# Reading a minibinder interface with a Fusobacterium thioesterase

The starting design is a 67-residue minibinder modelled against a YbgC/YbaW family acyl-CoA thioester hydrolase from Fusobacterium. All structures and changes in binding described here are computed, not measured.

Target sequence: MFTFNYTIKQEDLNYGNHVGNERALLFFQWAREEFLRANNLSETDIGDGSGFIQTEATVQYKKQLFLNQEIKINITKIEIKGLRIIFEHEIFCGEDLAITGTATVLAYNYEEQKVKKVPSNFKELVENYNS

Starting design: GNTDDVHEKIYLAPDGKVRVRVIVTLFDEQGRQLRRNTYIGEVHPGDDTDLVMVESLRKLMEKYGTQ

Predicted starting complex, target first:
């Protein structure tokens, strides 16, 4: 299971002195970027001239997060459903499950401005990740 | 405590425009729906959809967000 470790900073807080809800989307994105980098890919290069374009997200906020807390952002599953690539996430602070959610991306050729089928190298990566 | 559930989607609307819809639903500890708020914005050609989604959620939560 891929895990991205992060320490909550002042910039993550809203005016109520807890982590702003939109920050979960950034935490998911950063974990995805680190996962791709660890596999010699990037948000703009997942193979066959394609990158990712995000089209959907879900977030379930279970507990608030605060300044200086150390969190773990897990990618618990990567699922391919046709053209959709769905990253499933959990965010822990210590033993506490604070946030769950998903990010849905498509393979997208930015030069052609077209959605593409998922590259075969990325399909293989996902099969190995889930095994 | 109470929990928030967010669903955000970028879609092609019937008027031909690309839009972002953010739905935030507040639940109590028993899983009962207490409140639901919706924001709809436009997505323009060339926009970074990751940033659009982050900004759209921020706007909705600033208006109706928890303290």
């Amino acid at each position: 299971m891929f895990t991205f470790n992060y320490t909550i900073k002042q910039e993550d807080l809203n005016y109520g002195n807890h982590v702003g809800n939109e920050r979960a989307l950034l935490f998911f994105q950063w974990a995805r970027e680190e996962f791709l980098r660890a596999n010699n890919l990037s948000e703009t290069d997942i193979g066959d001239g394609s990158g990712f374009i995000q089209t959907e997200a879900t977030v379930q906020y279970k507990k608030q997060l605060f300044l200086n807390q150390e969190i773990k952002i897990n990618i618990t599953k990567i699922e391919i459903k046709g053209l959709r690539i769905i990253f499933e996430h959990e965010i822990f602070c210590g033993e506490d499950l604070a946030i769950t959610g998903t990010a849905t991306v498509l393979a997208y050729n930015y030069e052609e401005q077209k959605v593409k089928k998922v590259p075969s190298n990325f399909k293989e990566l996902v099969e190995n990740y889930n095994s | 405590g109470n929990t928030d559930d967010v669903h955000e989607k970028i879609y092609l609307a019937p008027d031909g425009k690309v839009r972002v819809r953010v739905i935030v639903t507040l639940f109590d500890e028993q899983g009962r729906q207490l409140r639901r708020n919706t924001y709809i914005g436009e997505v323009h050609p060339g926009d970074d959809t990751d940033l659009v989604m982050v900004e759209s959620l921020r706007k909705l939560m600033e208006k109706y967000g928890t303290q």

The binder's first strand pairs with a target strand: Asp4, Val6, Glu8 and Ile10 make backbone hydrogen bonds to the target's Tyr61, Val59, Ala57 and Thr55, respectively. The binder's helix, from Thr49 to Met61, starts beside that target strand and runs across the target helix bearing Asn21, Glu22, Leu25, Leu26 and Gln29. Every mutation below is in the binder.

1. T3R changes a strand residue that only grazes the target's Tyr61 and Lys62, and V54F replaces a helix valine resting on the target's Glu22, Leu25 and Leu26. The variant is predicted to bind far more poorly than the starting design, which is retained. No reliable bound pose emerges, so there are no contacts to show which mutation is responsible.

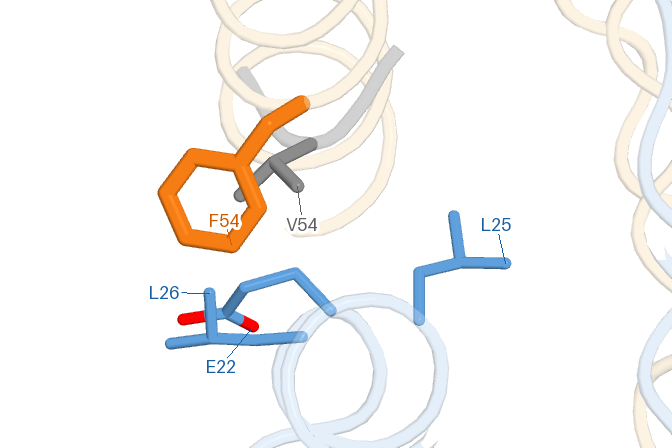
V54F beside the target's Glu22, Leu25 and Leu26, with the old side chain gray, the new one orange and target residues blue. Each close-up shows one of several predicted models, with close polar atoms joined by dashes; the text follows the consensus of the predictions, so the two can differ.

2. L57F enlarges a helix residue lying against the target's Glu22 and Leu25. Predicted binding is greatly reduced, and the mutation is dropped. The binder cannot be placed with confidence; a rigid ring may fit poorly where leucine sits between the helices.

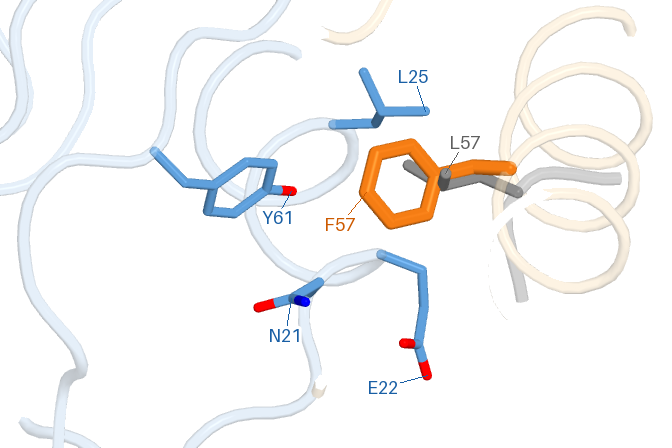
L57F with the target's Asn21, Glu22, Leu25 and Tyr61.

3. D4A trims the strand residue that pairs with the backbone of the target's Tyr61 and leans against it. Engagement is expected to be enhanced, and this becomes the best design so far. Ala4 keeps both interactions, so its contacts do not explain the gain. Perhaps it avoids the cost of partly shielding a carboxylate from water beside an aromatic ring.

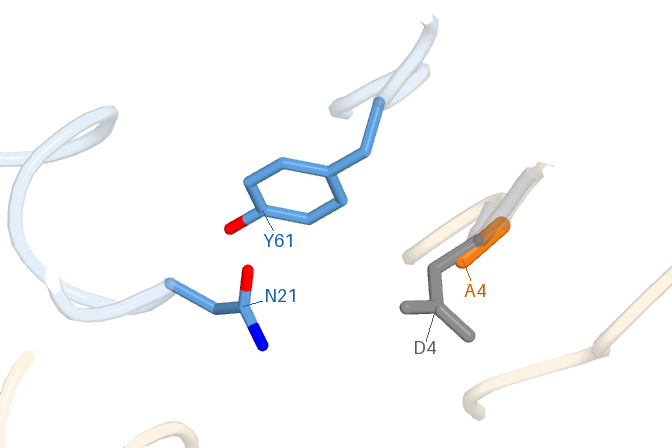
D4A with the target's Asn21 and Tyr61.

4. V54Y replaces the valine on the target's Glu22, Leu25 and Leu26, while M61H replaces a helix methionine touching the target's Asn21. With these installed, the binder is predicted to be inferior to the best design so far, and neither is kept. His61 adds a hydrogen bond to Asn21, but Tyr54 loses touch with Leu25. The lost hydrophobic contact might contribute, though the two effects cannot be separated.

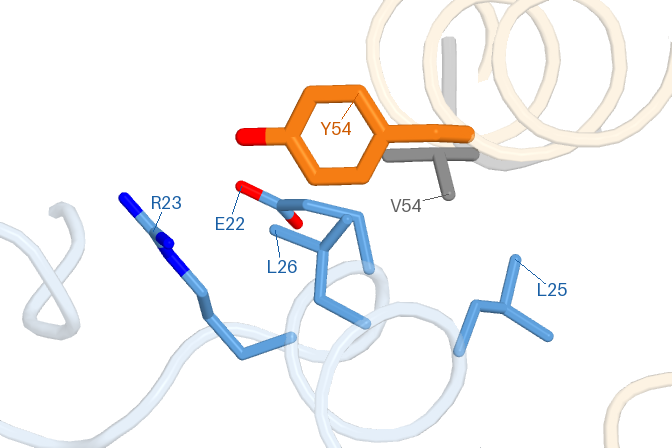
V54Y with the target's Glu22, Arg23, Leu25 and Leu26.

5. E8Q removes the charge from a strand residue whose backbone bonds to the target's Ala57. Predicted binding is on par with the best design so far, which stays unchanged. Gln8 keeps the bond. Elsewhere, binder Thr49 shifts from the target's Ile53 to Gln54, while binder Lys9 and Asp50 lose contact with the target's Glu56 and Gln54, respectively. Charge alone seems to matter little at position 8.

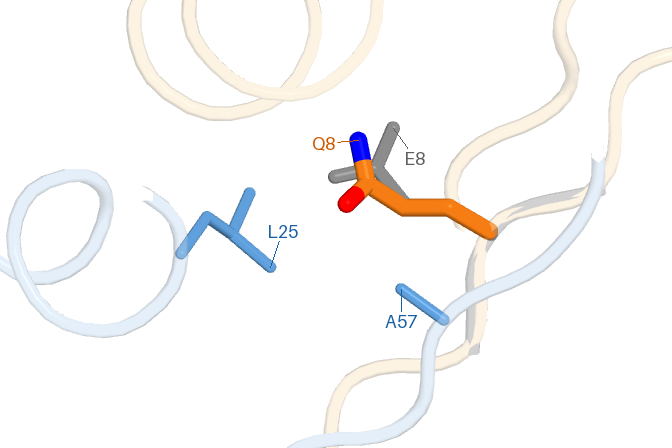
E8Q with the target's Leu25 and Ala57.

6. H7R replaces a strand histidine that hydrogen-bonds to the target's Glu56 and rests against it and Thr58. The variant shows essentially unchanged computed binding and is not adopted. Arg7 only brushes the target, but binder Asp5 gains a hydrogen bond to the target's Gln60, and binder Lys9 forms a salt bridge with Glu56. These gains may offset the lost histidine contacts.

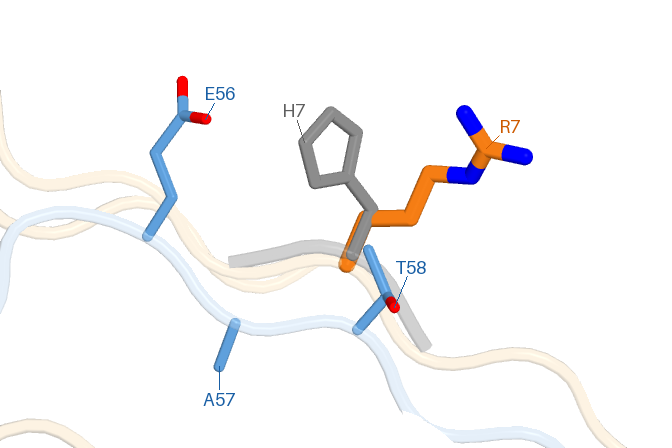
H7R with the target's Glu56, Ala57 and Thr58.

7. L57F, at the leucine touching the target's Glu22 and Leu25, is paired with Q67S, at the terminal residue whose backbone now bonds to the target's Asn21. Engagement is expected to be impaired, and both are set aside. Phe57 additionally reaches the target's Asn21 and Tyr61, but binder Met61 loses Asn21 and Ser67 scarcely meets it. The ring may gain its contacts at a neighbour's expense.

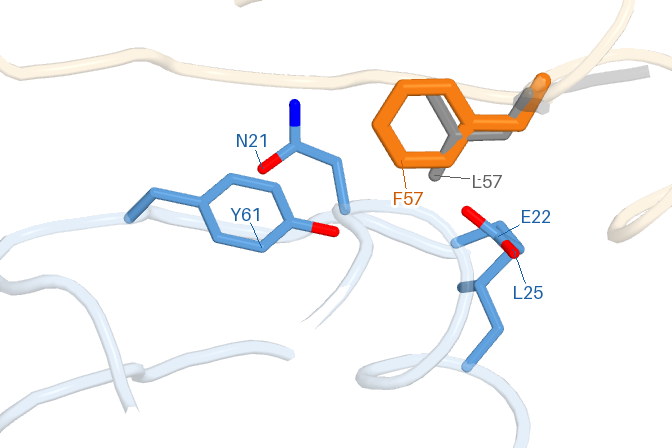
L57F among the target's Asn21, Glu22, Leu25 and Tyr61.

8. E8H and Q67G alter residues whose backbones bond to the target's Ala57 and Asn21, respectively. The result is modelled as a far inferior binder and is discarded. His8 keeps its bond and settles against the target's Leu25 and Ala57, while Gly67 loses its bond. Binder Val6 and Lys9 stop packing against the target's Val59 and Glu56. The ring may disturb the strand, or glycine may loosen the tail.

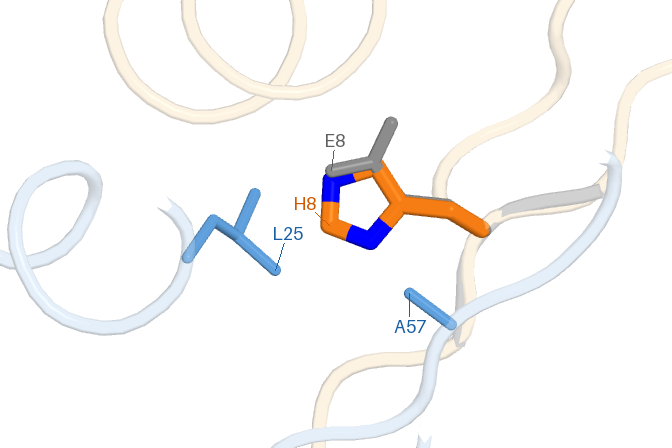
E8H with the target's Leu25 and Ala57.

9. I10H changes the strand residue that pairs with and rests on the target's Thr55. D50N neutralizes a helix aspartate that now touches the target's Gln29 and Gln54, forms a salt bridge with its Arg32 and lies near its like-charged Glu43. Predicted binding is far poorer, so the pair is dropped. Without a dependable pose the cause is uncertain, though a polar ring may be a poor substitute for isoleucine.

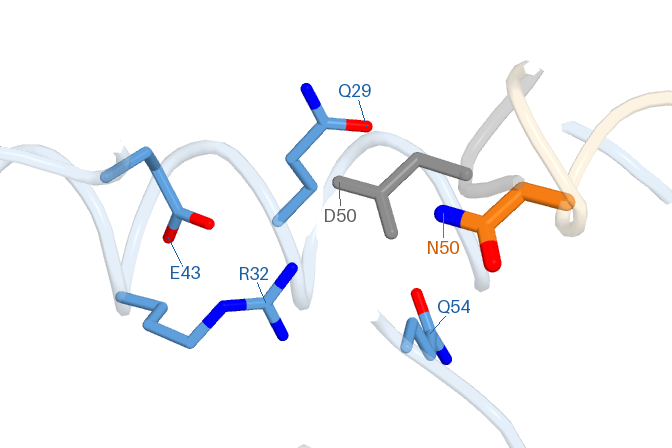
D50N, with the variant laid onto the earlier design's pose, near the target's Gln29, Arg32, Glu43 and Gln54.

10. K9S shortens a strand lysine lying on the target's Glu56, and M53T shortens a helix methionine spanning the target's Gln54, Thr55 and Glu56. Computed binding is sharply reduced, and neither is kept. No convincing complex forms, plausibly because the shorter side chains cannot reach the target strand. Threonine is also less favourable in a helix.

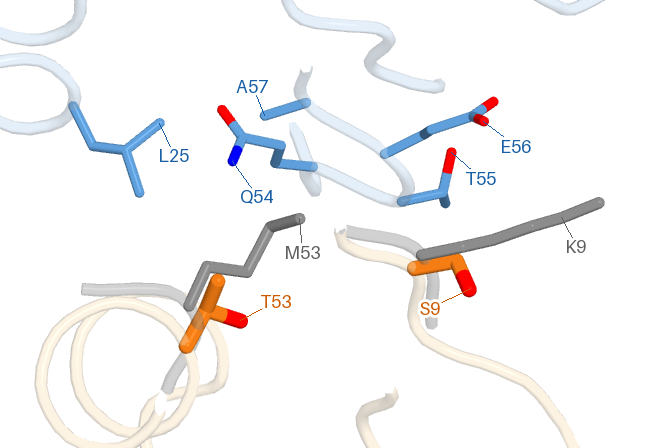
M53T and K9S with the target's Leu25, Gln54, Thr55, Glu56 and Ala57.

11. D50H replaces the aspartate bridged to the target's Arg32, and M53Q replaces the methionine covering the target's Gln54 to Glu56. Engagement is expected to be severely impaired, and the best design so far stands. His50 touches the target's Leu25 and hydrogen-bonds to its Gln29, while Gln53 bonds to Gln54. These polar contacts apparently fail to repay what is lost, including methionine's broad packing.

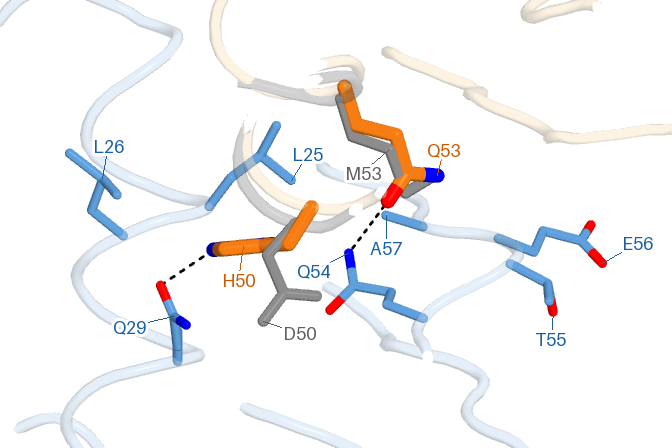
D50H and M53Q with the target's Leu25, Leu26, Gln29 and Gln54 to Ala57.

12. R58Y replaces a helix arginine lying against the target's Glu22. With tyrosine installed, the binder is predicted to be much inferior, so arginine stays. Tyr58 still touches Glu22, which suggests that contact alone is not enough and that positive charge matters beside this carboxylate.

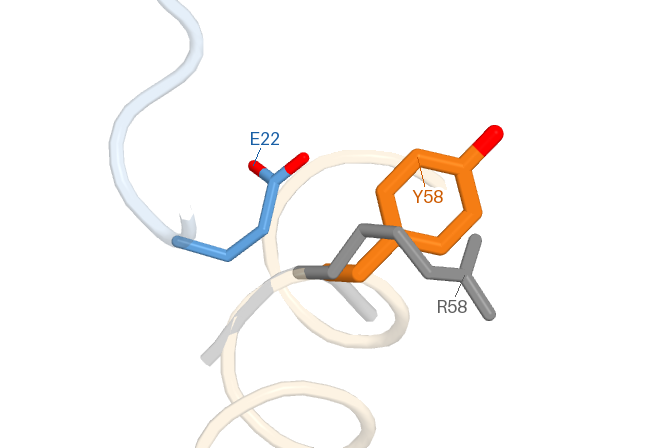
R58Y with the target's Glu22.

13. V6F enlarges a strand valine touching the target's Val59 and Tyr61. T49N changes a helix threonine that rests on the target's Ile53 and bonds to the backbone of its Gln54. The variant is predicted to be a far poorer binder and is rejected. It has no trustworthy pose; either crowding of the paired strands or loss of threonine's hold could be the cause.

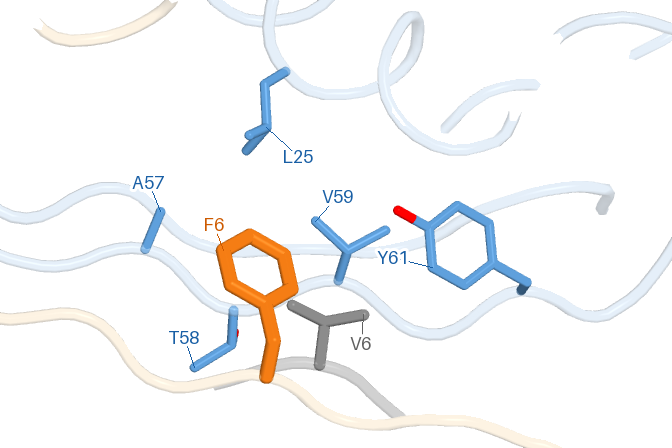
V6F with the target's Leu25, Ala57, Thr58, Val59 and Tyr61.

14. E8W changes the residue paired with the target's Ala57, and K9M changes its neighbour on the target's Glu56. Modelled binding falls steeply, and neither is carried forward. Trp8 keeps the backbone bond and reaches the target's Leu25, Ala57 and Val59, while Met9 makes little contact. Binder Arg58 gains a salt bridge to the target's Glu22, but binder Val6 loses its packing on Val59, and binder Asp50 parts from the target's Arg32 and Gln54. As with histidine, a ring at position 8 may unsettle its surroundings.

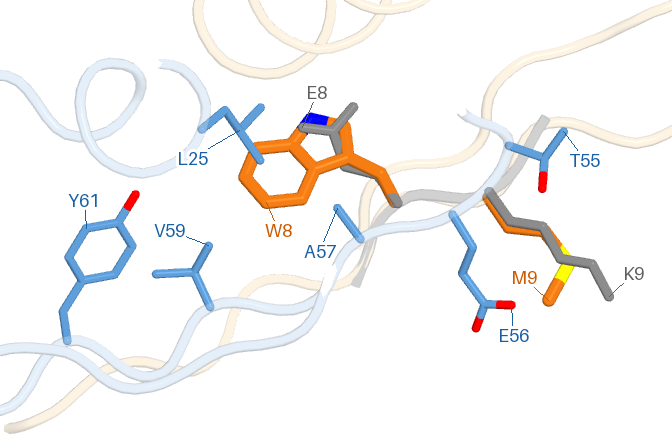
E8W and K9M with the target's Leu25, Thr55, Glu56, Ala57, Val59 and Tyr61.

15. I10W enlarges the isoleucine that pairs with and lies against the target's Thr55. Engagement is expected to be greatly impaired, so isoleucine remains. No reliable pose is found. Together with the variant containing I10H, this suggests that the site accommodates rings poorly.

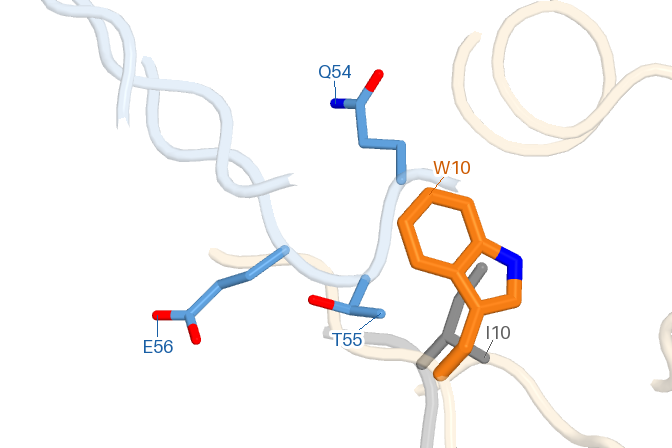
I10W with the target's Gln54, Thr55 and Glu56.

16. E8I replaces the glutamate paired with the target's Ala57, and T66I changes a loop threonine that skims the target's Tyr15. The binder is predicted to be superior, and both join D4A in the best design so far. Ile8 keeps the backbone bond and adds contact with the target's Leu25. Ile66 only grazes the target's Asn21, while binder Gln67 gains a hydrogen bond to the target's Asn14 and binder Asp50 leaves the target's Gln54. A strand-favouring, hydrophobic side chain beside Leu25 is a plausible explanation, but the tail may also contribute.

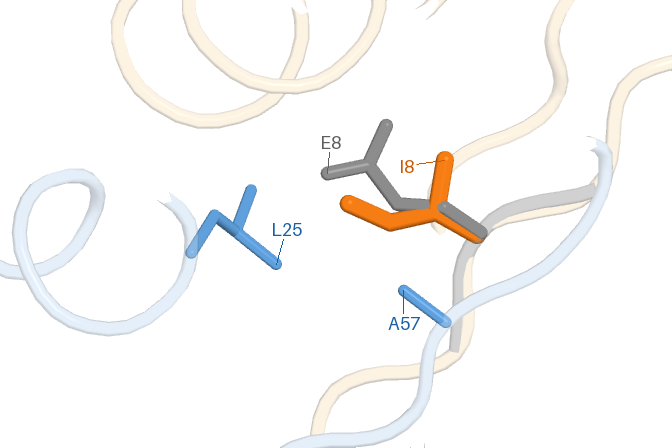
E8I with the target's Leu25 and Ala57.

17. D50N neutralizes the aspartate touching the target's Gln29 near its Glu43, and M61Q makes the residue on the target's Asn21 polar. Predicted binding improves on the best design so far, and both are carried forward. Asn50 touches the target's Gln29 and Gln54. Gln61 hydrogen-bonds to the target's Asn21 and Glu22, although binder Leu57 slips off the target's Leu25. Relief of charge repulsion, the new bonds, or both may account for the gain. In hindsight, I10H looks the likelier liability in variant 9.

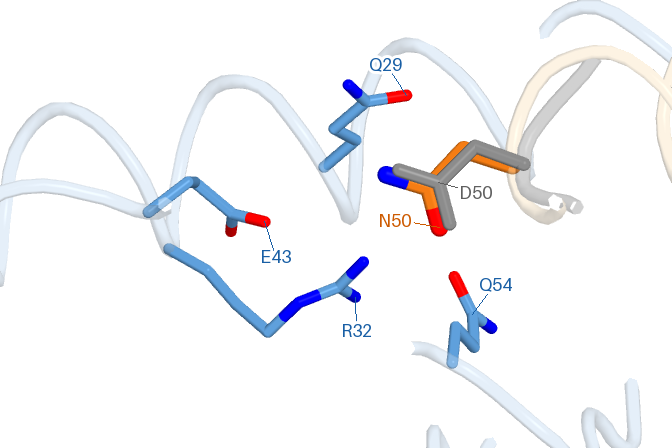
D50N with the target's Gln29, Arg32, Glu43 and Gln54.

18. A4G removes the methyl group resting on the target's Tyr61, and V54F enlarges the valine on the target's Glu22, Leu25 and Leu26. Computed binding is about unchanged, and the pair is not adopted. Gly4 keeps only its backbone bond, while Phe54 trades the target's Leu25 for Arg23. A ring can therefore be tolerated here, and the steep loss in variant 1 may reflect T3R or the different surrounding sequence.

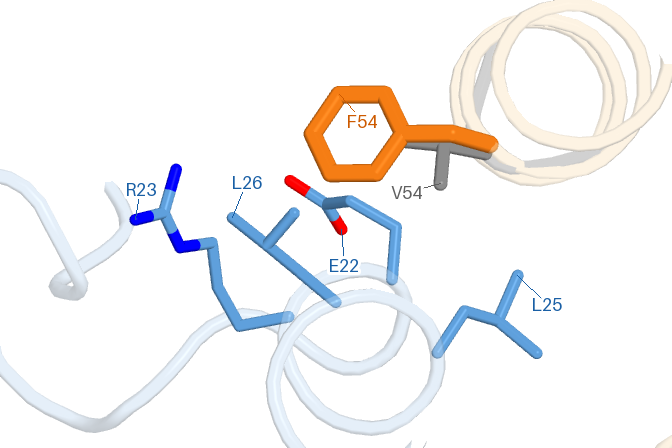
V54F with the target's Glu22, Arg23, Leu25 and Leu26.

The best design overall is variant 17, carrying D4A, E8I, D50N, M61Q and T66I. It is predicted to bind far better than the starting design, and its interface is modelled with confidence.

Final design: GNTADVHIKIYLAPDGKVRVRVIVTLFDEQGRQLRRNTYIGEVHPGDDTNLVMVESLRKLQEKYGIQ

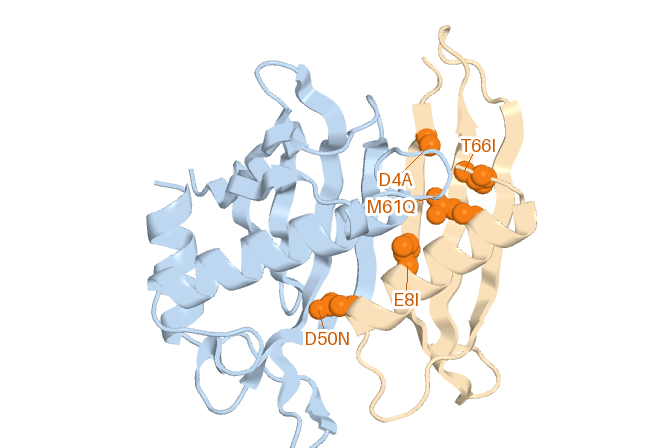
The final complex, with the target pale blue, the binder pale orange and side chains that differ from the start as orange spheres.

For this target, the predictions favour a binder strand whose positions 4, 6, 8 and 10 pair with the target backbone from Tyr61 to Thr55 and carry compact, nonpolar side chains: alanine, valine, isoleucine and isoleucine. Between them, binder His7 and Lys9 face the target's acidic Glu56, and position 7 also accepts arginine.

Along the binder helix, the favoured design keeps Thr49 and a long, nonpolar Met53 against the target strand, with aliphatic Val54 and Leu57 against the target helix. It places a positive Arg58 beside the target's Glu22. Neutral amides at binder positions 50 and 61, favoured as a pair, avoid repulsion from the target's Glu43 and hydrogen-bond to its Asn21 and Glu22.

The predictions argue against tryptophan at binder position 10, phenylalanine at 57 and tyrosine at 58. Less certainly, because those mutations come in pairs, they disfavour rings at 6 and 8 and polar replacements for Met53. A larger side chain that touches more of the target is not necessarily an improvement, so check what its neighbours give up to make room.